The target is ocnus, a Janus/ocnus family protein from Diptera.

Target sequence: MVDAKLDALETVNIDEGRFKYILIKVYGKEQTDGTEPSKLIVRGFTRSGFHSDIYDEVTELLQPLGLDSECLGGGKIEHRPDLKHIRIFSYSQGFGKADHYEARKLLLTKYPDYKIEVSDSDAY

Starting minibinder: SYRARLEILRRYLIRFLAELREEAEELGEGSEERERLFEERYRELKAFLEENGIEFSLVFVVFRSILSPAEYAAFLEFFRRIDEQ

This is the structural model for those sequences.
């Protein structure tokens, strides 16, 4: 049986422009067969000045749903919908560098017609 | 497992905080010595997390449950200074 609250959770929720992002693993309720479903999600908002601000906001939304989570790292996204282009780069000093190729896979599920590039820029 | 890692971390952080509070109280608020203490204990925490395969974000999860709102806000400010991205 699949966890309905986990399944309904958006895989990708990001703003337009340039902002910090995090890659999050979210856990659903343990199933009757003992397995614990999980899902990777991407979050990033221009309103969030720090990677921890994003995680605080996400955990506040997850708490009433009963969903546990952990951050697998962060970086930055530049989202240009006018060009159908996303660039993924940088890292979080505190949370570590996210797997940007995993983030790219997830972003493609929402933006399948985009050019999504990963850069090895260490600058913010 | 997630729950197992959370339980390991919770036990560690309760002791970590008790010791940090005691050590910090012997030093002047805002002193250079107190800042060096916090930096050293942060490095120790990171080493513990790495040794146990625990993502740093779980520290936030535990701290939300065991710190006062004021203490949590102070932790966030400290983390922001380190996470200058």
């Amino acid at each position: 049986m699949v966890d309905a609250k986990l399944d309904a959770l958006e895989t990708v929720n990001i703003d337009e422009g340039r902002f910090k992002y995090i890659l999050i693993k979210v856990y659903g309720k343990e199933q009757t067969d003992g397995t614990e479903p999980s899902k990777l999600i991407v979050r990033g908002f221009t309103r969030s000045g720090f990677h921890s601000d994003i995680y605080d906001e996400v955990t506040e939304l997850l708490q009433p749903l009963g969903l546990d989570s952990e951050c697998l790292g962060g970086g930055k996204i530049e989202h240009r919908p006018d060009l159908k282009h996303i660039r993924i780069f940088s890292y979080s000093q505190g949370f570590g560098k996210a797997d940007h190729y995993e983030a790219r896979k997830l972003l493609l599920t929402k933006y399948p017609d985009y050019k999504i590039e990963v850069s090895d820029s260490d600058a913010y | 497992s997630y729950r197992a890692r959370l339980e390991i971390l919770r036990r560690y952080l309760i002791r970590f905080l008790a010791e940090l509070r005691e050590e910090a109280e012997e030093l002047g608020e805002g002193s250079e010595e107190r800042e060096r203490l916090f930096e050293e204990r942060y490095r120790e925490l990171k080493a513990f997390l790495e040794e146990n395969g625990i993502e740093f974000s779980l520290v936030f999860v535990v701290f939300r449950s065991i710190l006062s709102p004021a203490e949590y806000a102070a932790f966030l400010e400290f983390f922001r200074r380190i996470d200058e991205q």

All structures here are computed, and each outcome reflects a prediction about the interface, not a measured affinity.

The first variant makes two binder mutations, E55N in a loop and L58I in helix 3. E55 lies against the target's L72, and L58 against its E70. The variant ranks higher and becomes the incumbent, carrying both mutations forward. N55 now rests on target E70 and hydrogen-bonds to the C71 backbone, while I58 keeps the E70 contact. The new backbone bond may help, as may shedding a negative charge near E70, but neither mutation is tested alone.

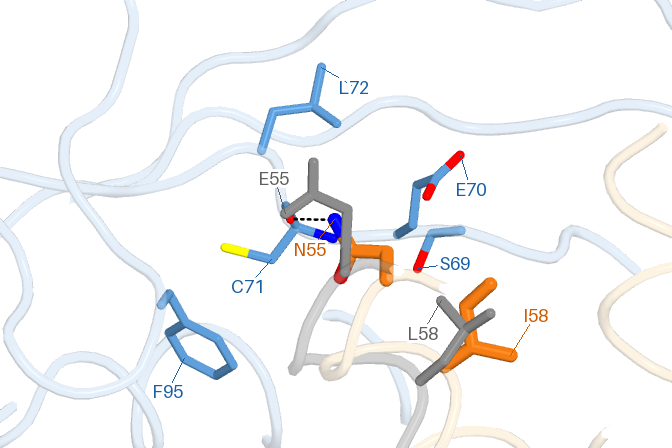
E55N and L58I beside target E70, C71 and L72, with old side chains in gray, new ones in orange and target residues in blue. These views use one predicted model apiece and draw its polar contacts as dashes; the text goes by what most predictions agree on, which may be fewer bonds.

Next come R3Y in helix 1 and F79S in helix 4. R3 only grazes target E30 and E36, whereas F79 sits on S52, G94 and F95. The modelled interaction gets much weaker. Y3 meets target E30, E36 and D68 and bonds to the G28 backbone, but S79 hardly reaches S52. Losing the phenyl ring probably outweighs anything the tyrosine adds.

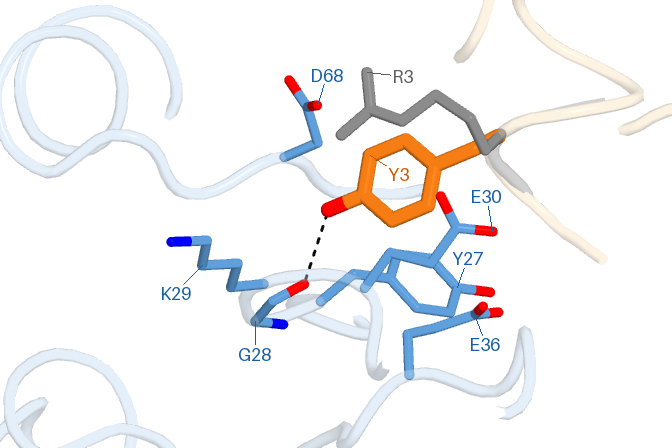
R3Y with target G28, E30, E36 and D68.

L76F enlarges a helix 4 residue that leans on target D56. The predicted effect is negative. F76 keeps D56 and extends to the target's S52 and D53, so lost contacts do not explain it. Perhaps a bulky ring is unwelcome against these polar groups.

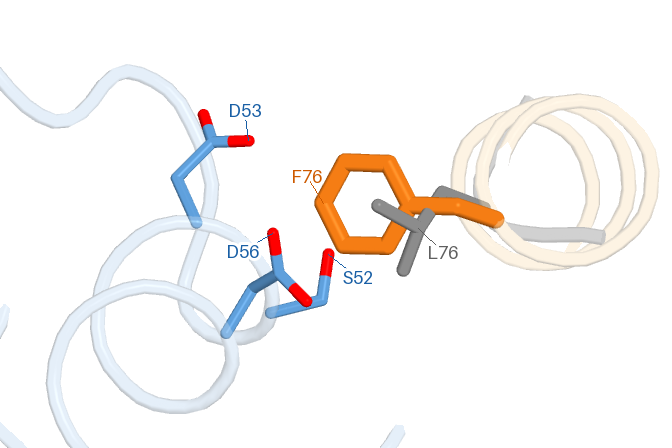
L76F next to target S52, D53 and D56.

In helix 1, Y2K is paired with R5Y. Y2 lies across target Y27, D68 and S69 and bonds to the S69 backbone, while R5 forms a salt bridge with target E70. This variant ranks lower. K2 contacts target Y27 and E36 and takes over the E70 bridge, but the backbone bond is gone and Y5 finds no lasting partner. Supplying the charge from another position apparently cannot replace the original arrangement.

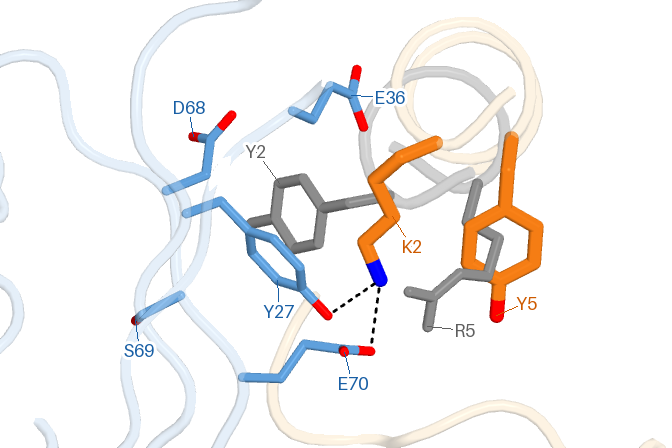
Y2K and R5Y near target Y27, E36, S69 and E70.

R64Q alters a helix 3 arginine that bridges to target D56, hydrogen-bonds to its backbone and to T59, and runs alongside E60 and Q63. The modelled interaction weakens. Q64 retains only the T59 bond, suggesting that this acidic target helix calls for arginine's charge, its reach, or both.

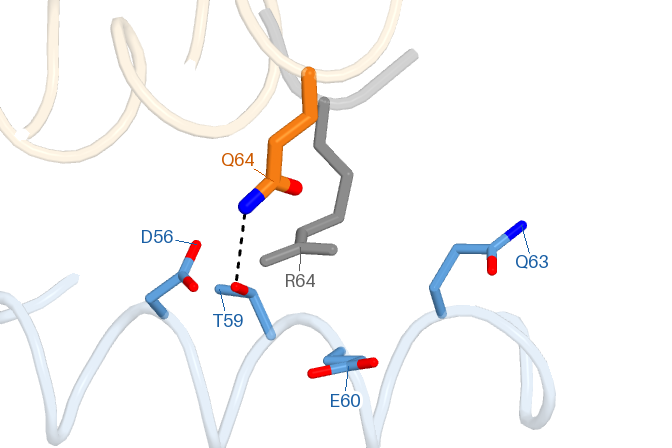
R64Q opposite target D56, T59, E60 and Q63.

At the binder's N-terminal end, S1R and L6H replace residues that just brush target E36 and D68, respectively. The variant ranks far below the incumbent. R1 skims target G34, and H6 makes no consistent contact. Such marginal contacts do not account for so large a drop.

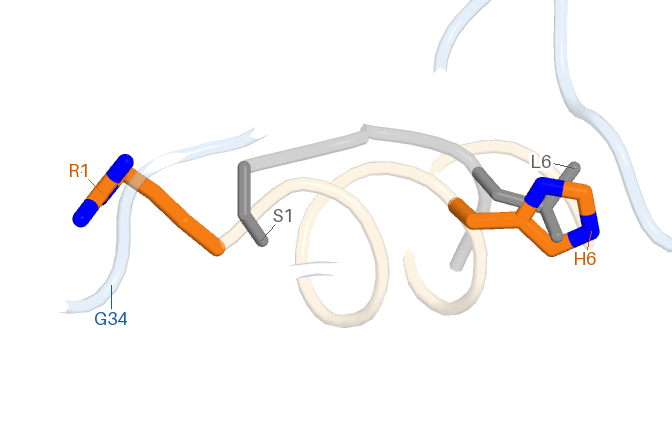
S1R and L6H near target G34, with the old binder superimposed on the new pose.

Another variant combines R3H with N55W. R3 is at the fringe of target E30 and E36, and N55 holds E70 and the C71 backbone. Here the predicted effect is strongly negative. H3 stays peripheral, while W55 lies on target C71 and L72 without the hydrogen bond. The binder's Y2 also loses target S69, and its F60 loses target Y55, so the large indole may be disturbing the wider fit.

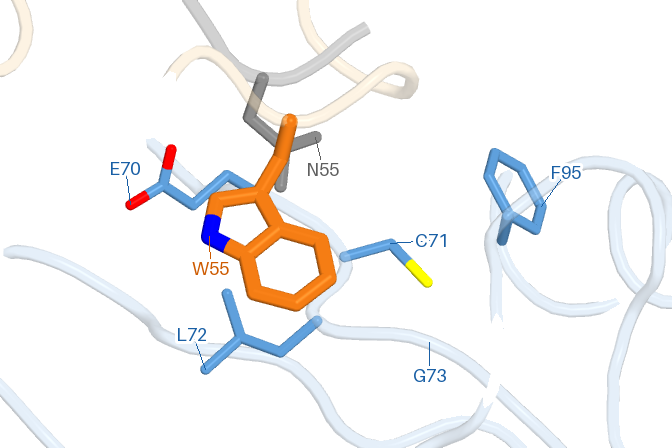
N55W beside target E70, C71 and L72.

F79T, on its own, removes the ring that covers target S52, G94 and F95. The result is a much weaker modelled interaction. T79 manages only a glancing contact with S52, and new polar contacts from the binder's K46 and E84 do not compensate. This isolates position 79 and supports the inference that its ring is also what the F79S variant lacks.

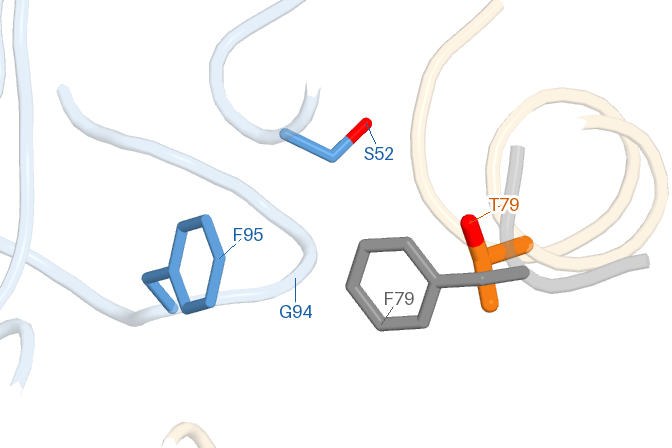
F79T with target S52, G94 and F95.

R64T puts a short, branched side chain in place of the arginine spanning target D56, T59, E60 and Q63. It ranks lower. T64 has no stable contact with the target, and as with glutamine, the missing salt bridge and shorter reach are the likely causes.

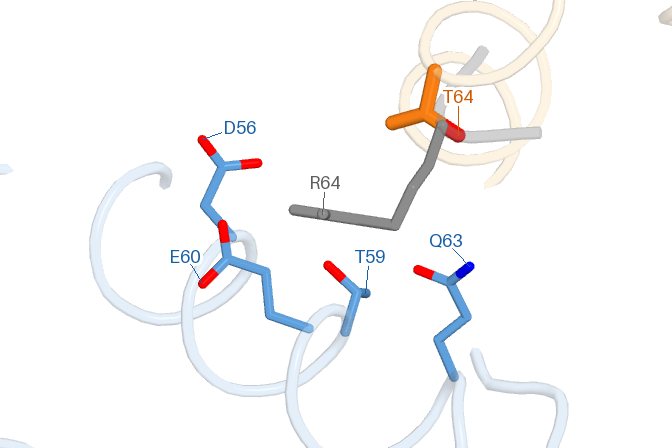
R64T facing target D56, T59, E60 and Q63.

R5M and R80M neutralize arginines in helices 1 and 4. R5 pairs with target E70, and R80 pairs with target D53 while resting on F50. The predicted effect is large and negative. The binder cannot be placed reliably, so there are no new contacts to interpret. These salt bridges plausibly help orient it, although their separate contributions are unknown.

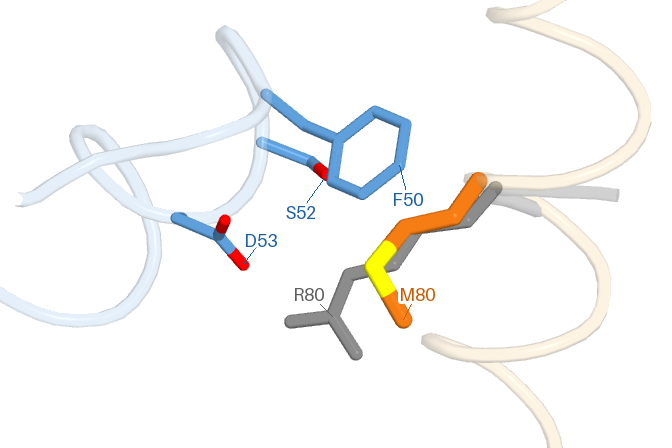
R80M with target F50, S52 and D53.

S1Y and E84Q change opposite ends of the binder. S1 scarcely meets target E36, whereas E84 nestles against F50 and hydrogen-bonds to the H51 and S52 backbone and the S52 side chain. The modelled interaction gets weaker. Y1 and Q84 bond through their own backbones to target E36 and K20, respectively, and the binder's D83 takes over at H51 and S52. That site seems to prefer a carboxylate, though S1Y may share the cost.

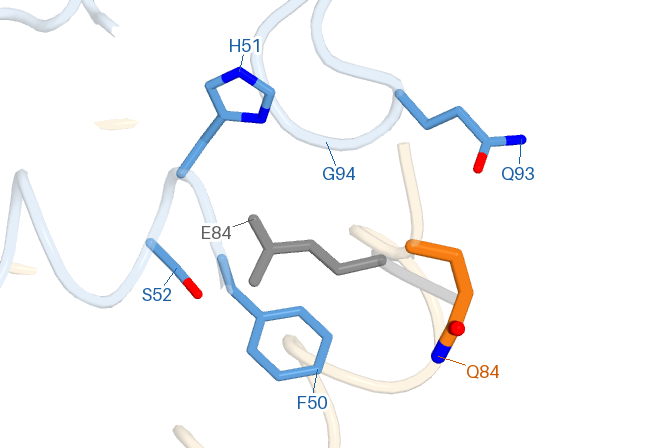
E84Q near target F50, H51 and S52.

N55F comes with V61L in helix 3. N55 contacts target E70 and bonds to the C71 backbone, while V61 lightly touches target Y55, T59, D68 and S69. The pair ranks much lower. F55 shifts onto target L72, L61 presses on T59, and the binder's R64 loses target E60 and the D56 backbone. As with tryptophan, giving up the C71 bond is a likely cost, and leucine may add crowding.

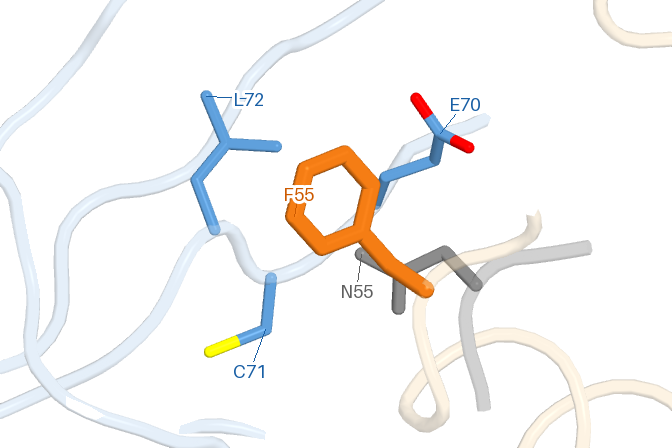
N55F alongside target E70, C71 and L72.

I58R replaces the isoleucine lying on target E70, and Y72F removes a helix 4 hydroxyl that bonds to target D56. Together they greatly weaken the modelled interaction. R58 forms salt bridges with target D68 and E70, but the binder's R5 loses E70, Y2 loses S69, and F72 hardly reaches D56. The new arginine may simply compete with existing contacts, and its effect cannot be separated from the lost hydroxyl.

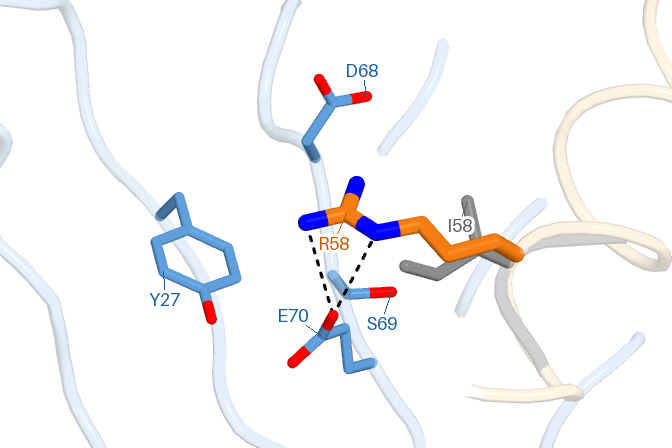
I58R with target Y27, D68, S69 and E70.

S57K and F60L both fall in helix 3. S57 tucks against target Y55, C71 and F95 and bonds to the C71 backbone, and F60 contacts target S52, Y55 and F95. This variant ranks far lower, and no trustworthy bound arrangement emerges. Lysine is probably too large for the serine's space, and leucine may fill the aromatic site poorly.

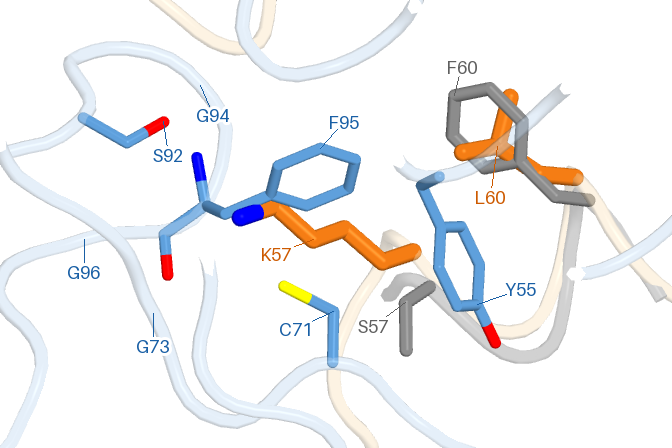
S57K and F60L among target Y55, C71 and F95, with the variant superimposed on the earlier design's pose.

D83E lengthens an acidic side chain at the end of helix 4, where D83 makes a backbone-to-backbone hydrogen bond with target G94. The predicted effect is positive, and this variant becomes the incumbent. E83 only brushes target Q93 and G94, so its contacts leave the gain unexplained.

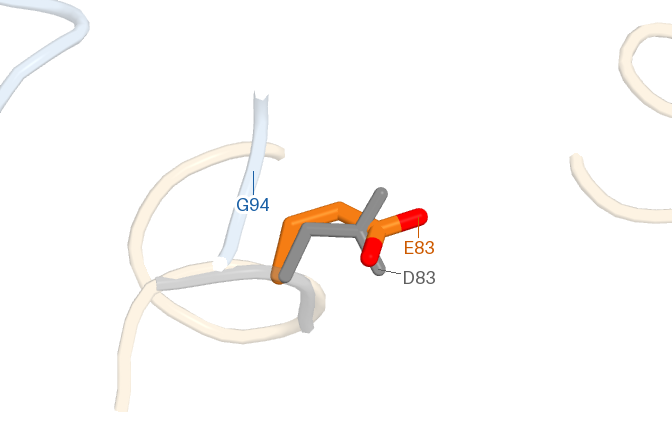
D83E beside target G94.

On this background, I58T makes the side chain resting on target E70 smaller and more polar. The modelled interaction becomes much weaker. T58 nearly loses contact with E70, and the binder also gives up N55's hydrogen bond to E70, Y2's packing on target S69 and R64's on T59. Isoleucine's nonpolar bulk probably steadies the surrounding interface.

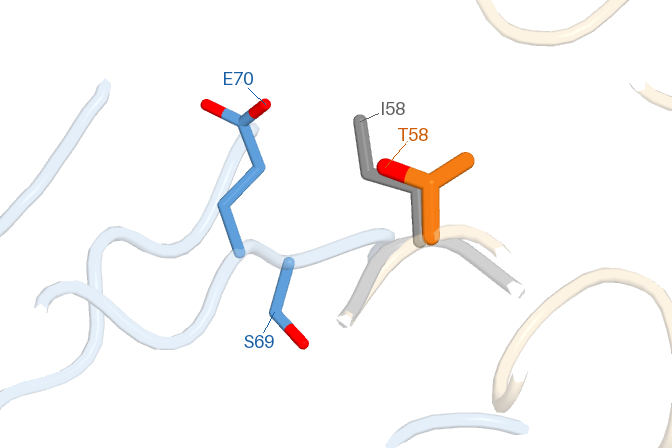
I58T next to target S69 and E70.

Y72S and F79P replace aromatics in helix 4, where Y72 bonds to target D56 and F79 covers S52, G94 and F95. The variant ranks far below the incumbent, and its position on the target is too uncertain to read contacts. Both rings are gone and proline may distort the helix, any of which could contribute.

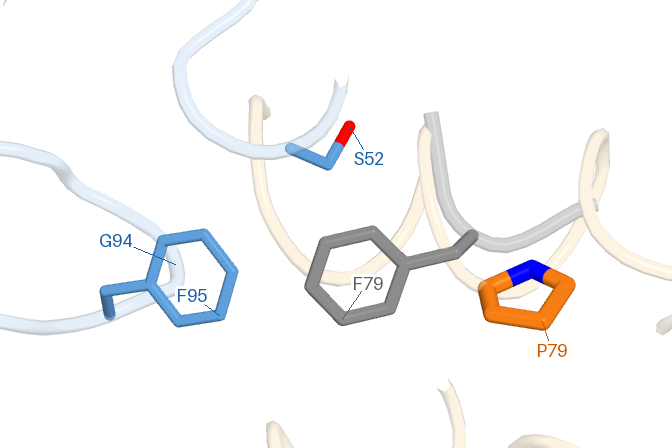
F79P with target S52, G94 and F95.

The best design overall carries E55N, L58I and D83E, and it ranks far higher than the start.

Final sequence: SYRARLEILRRYLIRFLAELREEAEELGEGSEERERLFEERYRELKAFLEENGINFSIVFVVFRSILSPAEYAAFLEFFRRIEEQ

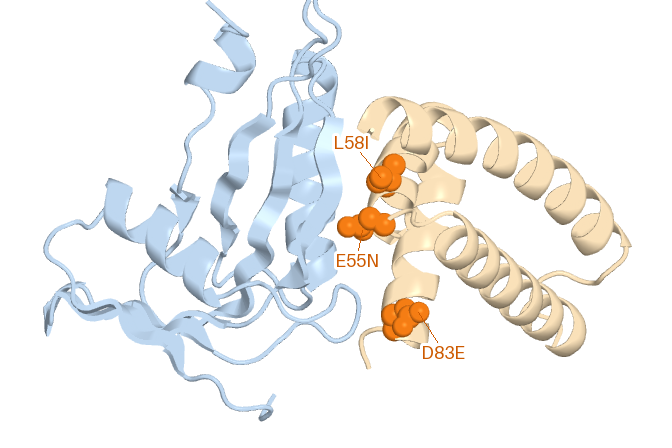
The final complex, with the target in pale blue, the binder in pale orange and the side chains from E55N, L58I and D83E as orange spheres.

The predictions favor a binder that covers the target's patch around S52, Y55 and F95 with aromatic rings and meets the surrounding acids with arginines. Single mutations give the clearest evidence: phenylalanine at binder position 79 over target G94 and F95, a nonpolar isoleucine at 58 against E70, and arginine at 64 reaching D56. They also favor leucine over phenylalanine at 76 and, for unclear reasons, glutamate over aspartate at 83.

Paired mutations suggest, less firmly, keeping the binder's small polar N55 and S57 at the target's C71 backbone, its aromatic Y2, F60 and Y72, its R5 and R80 opposite target E70 and D53, and its E84 carboxylate at target H51 and S52. The predictions disfavor small replacements at 79 or 58 and variants that neutralize the salt-bridging arginines at 5, 64 and 80 or put bulky groups at 55 and 57. Added contacts are a poor guide on their own, especially when they displace existing backbone hydrogen bonds or salt bridges.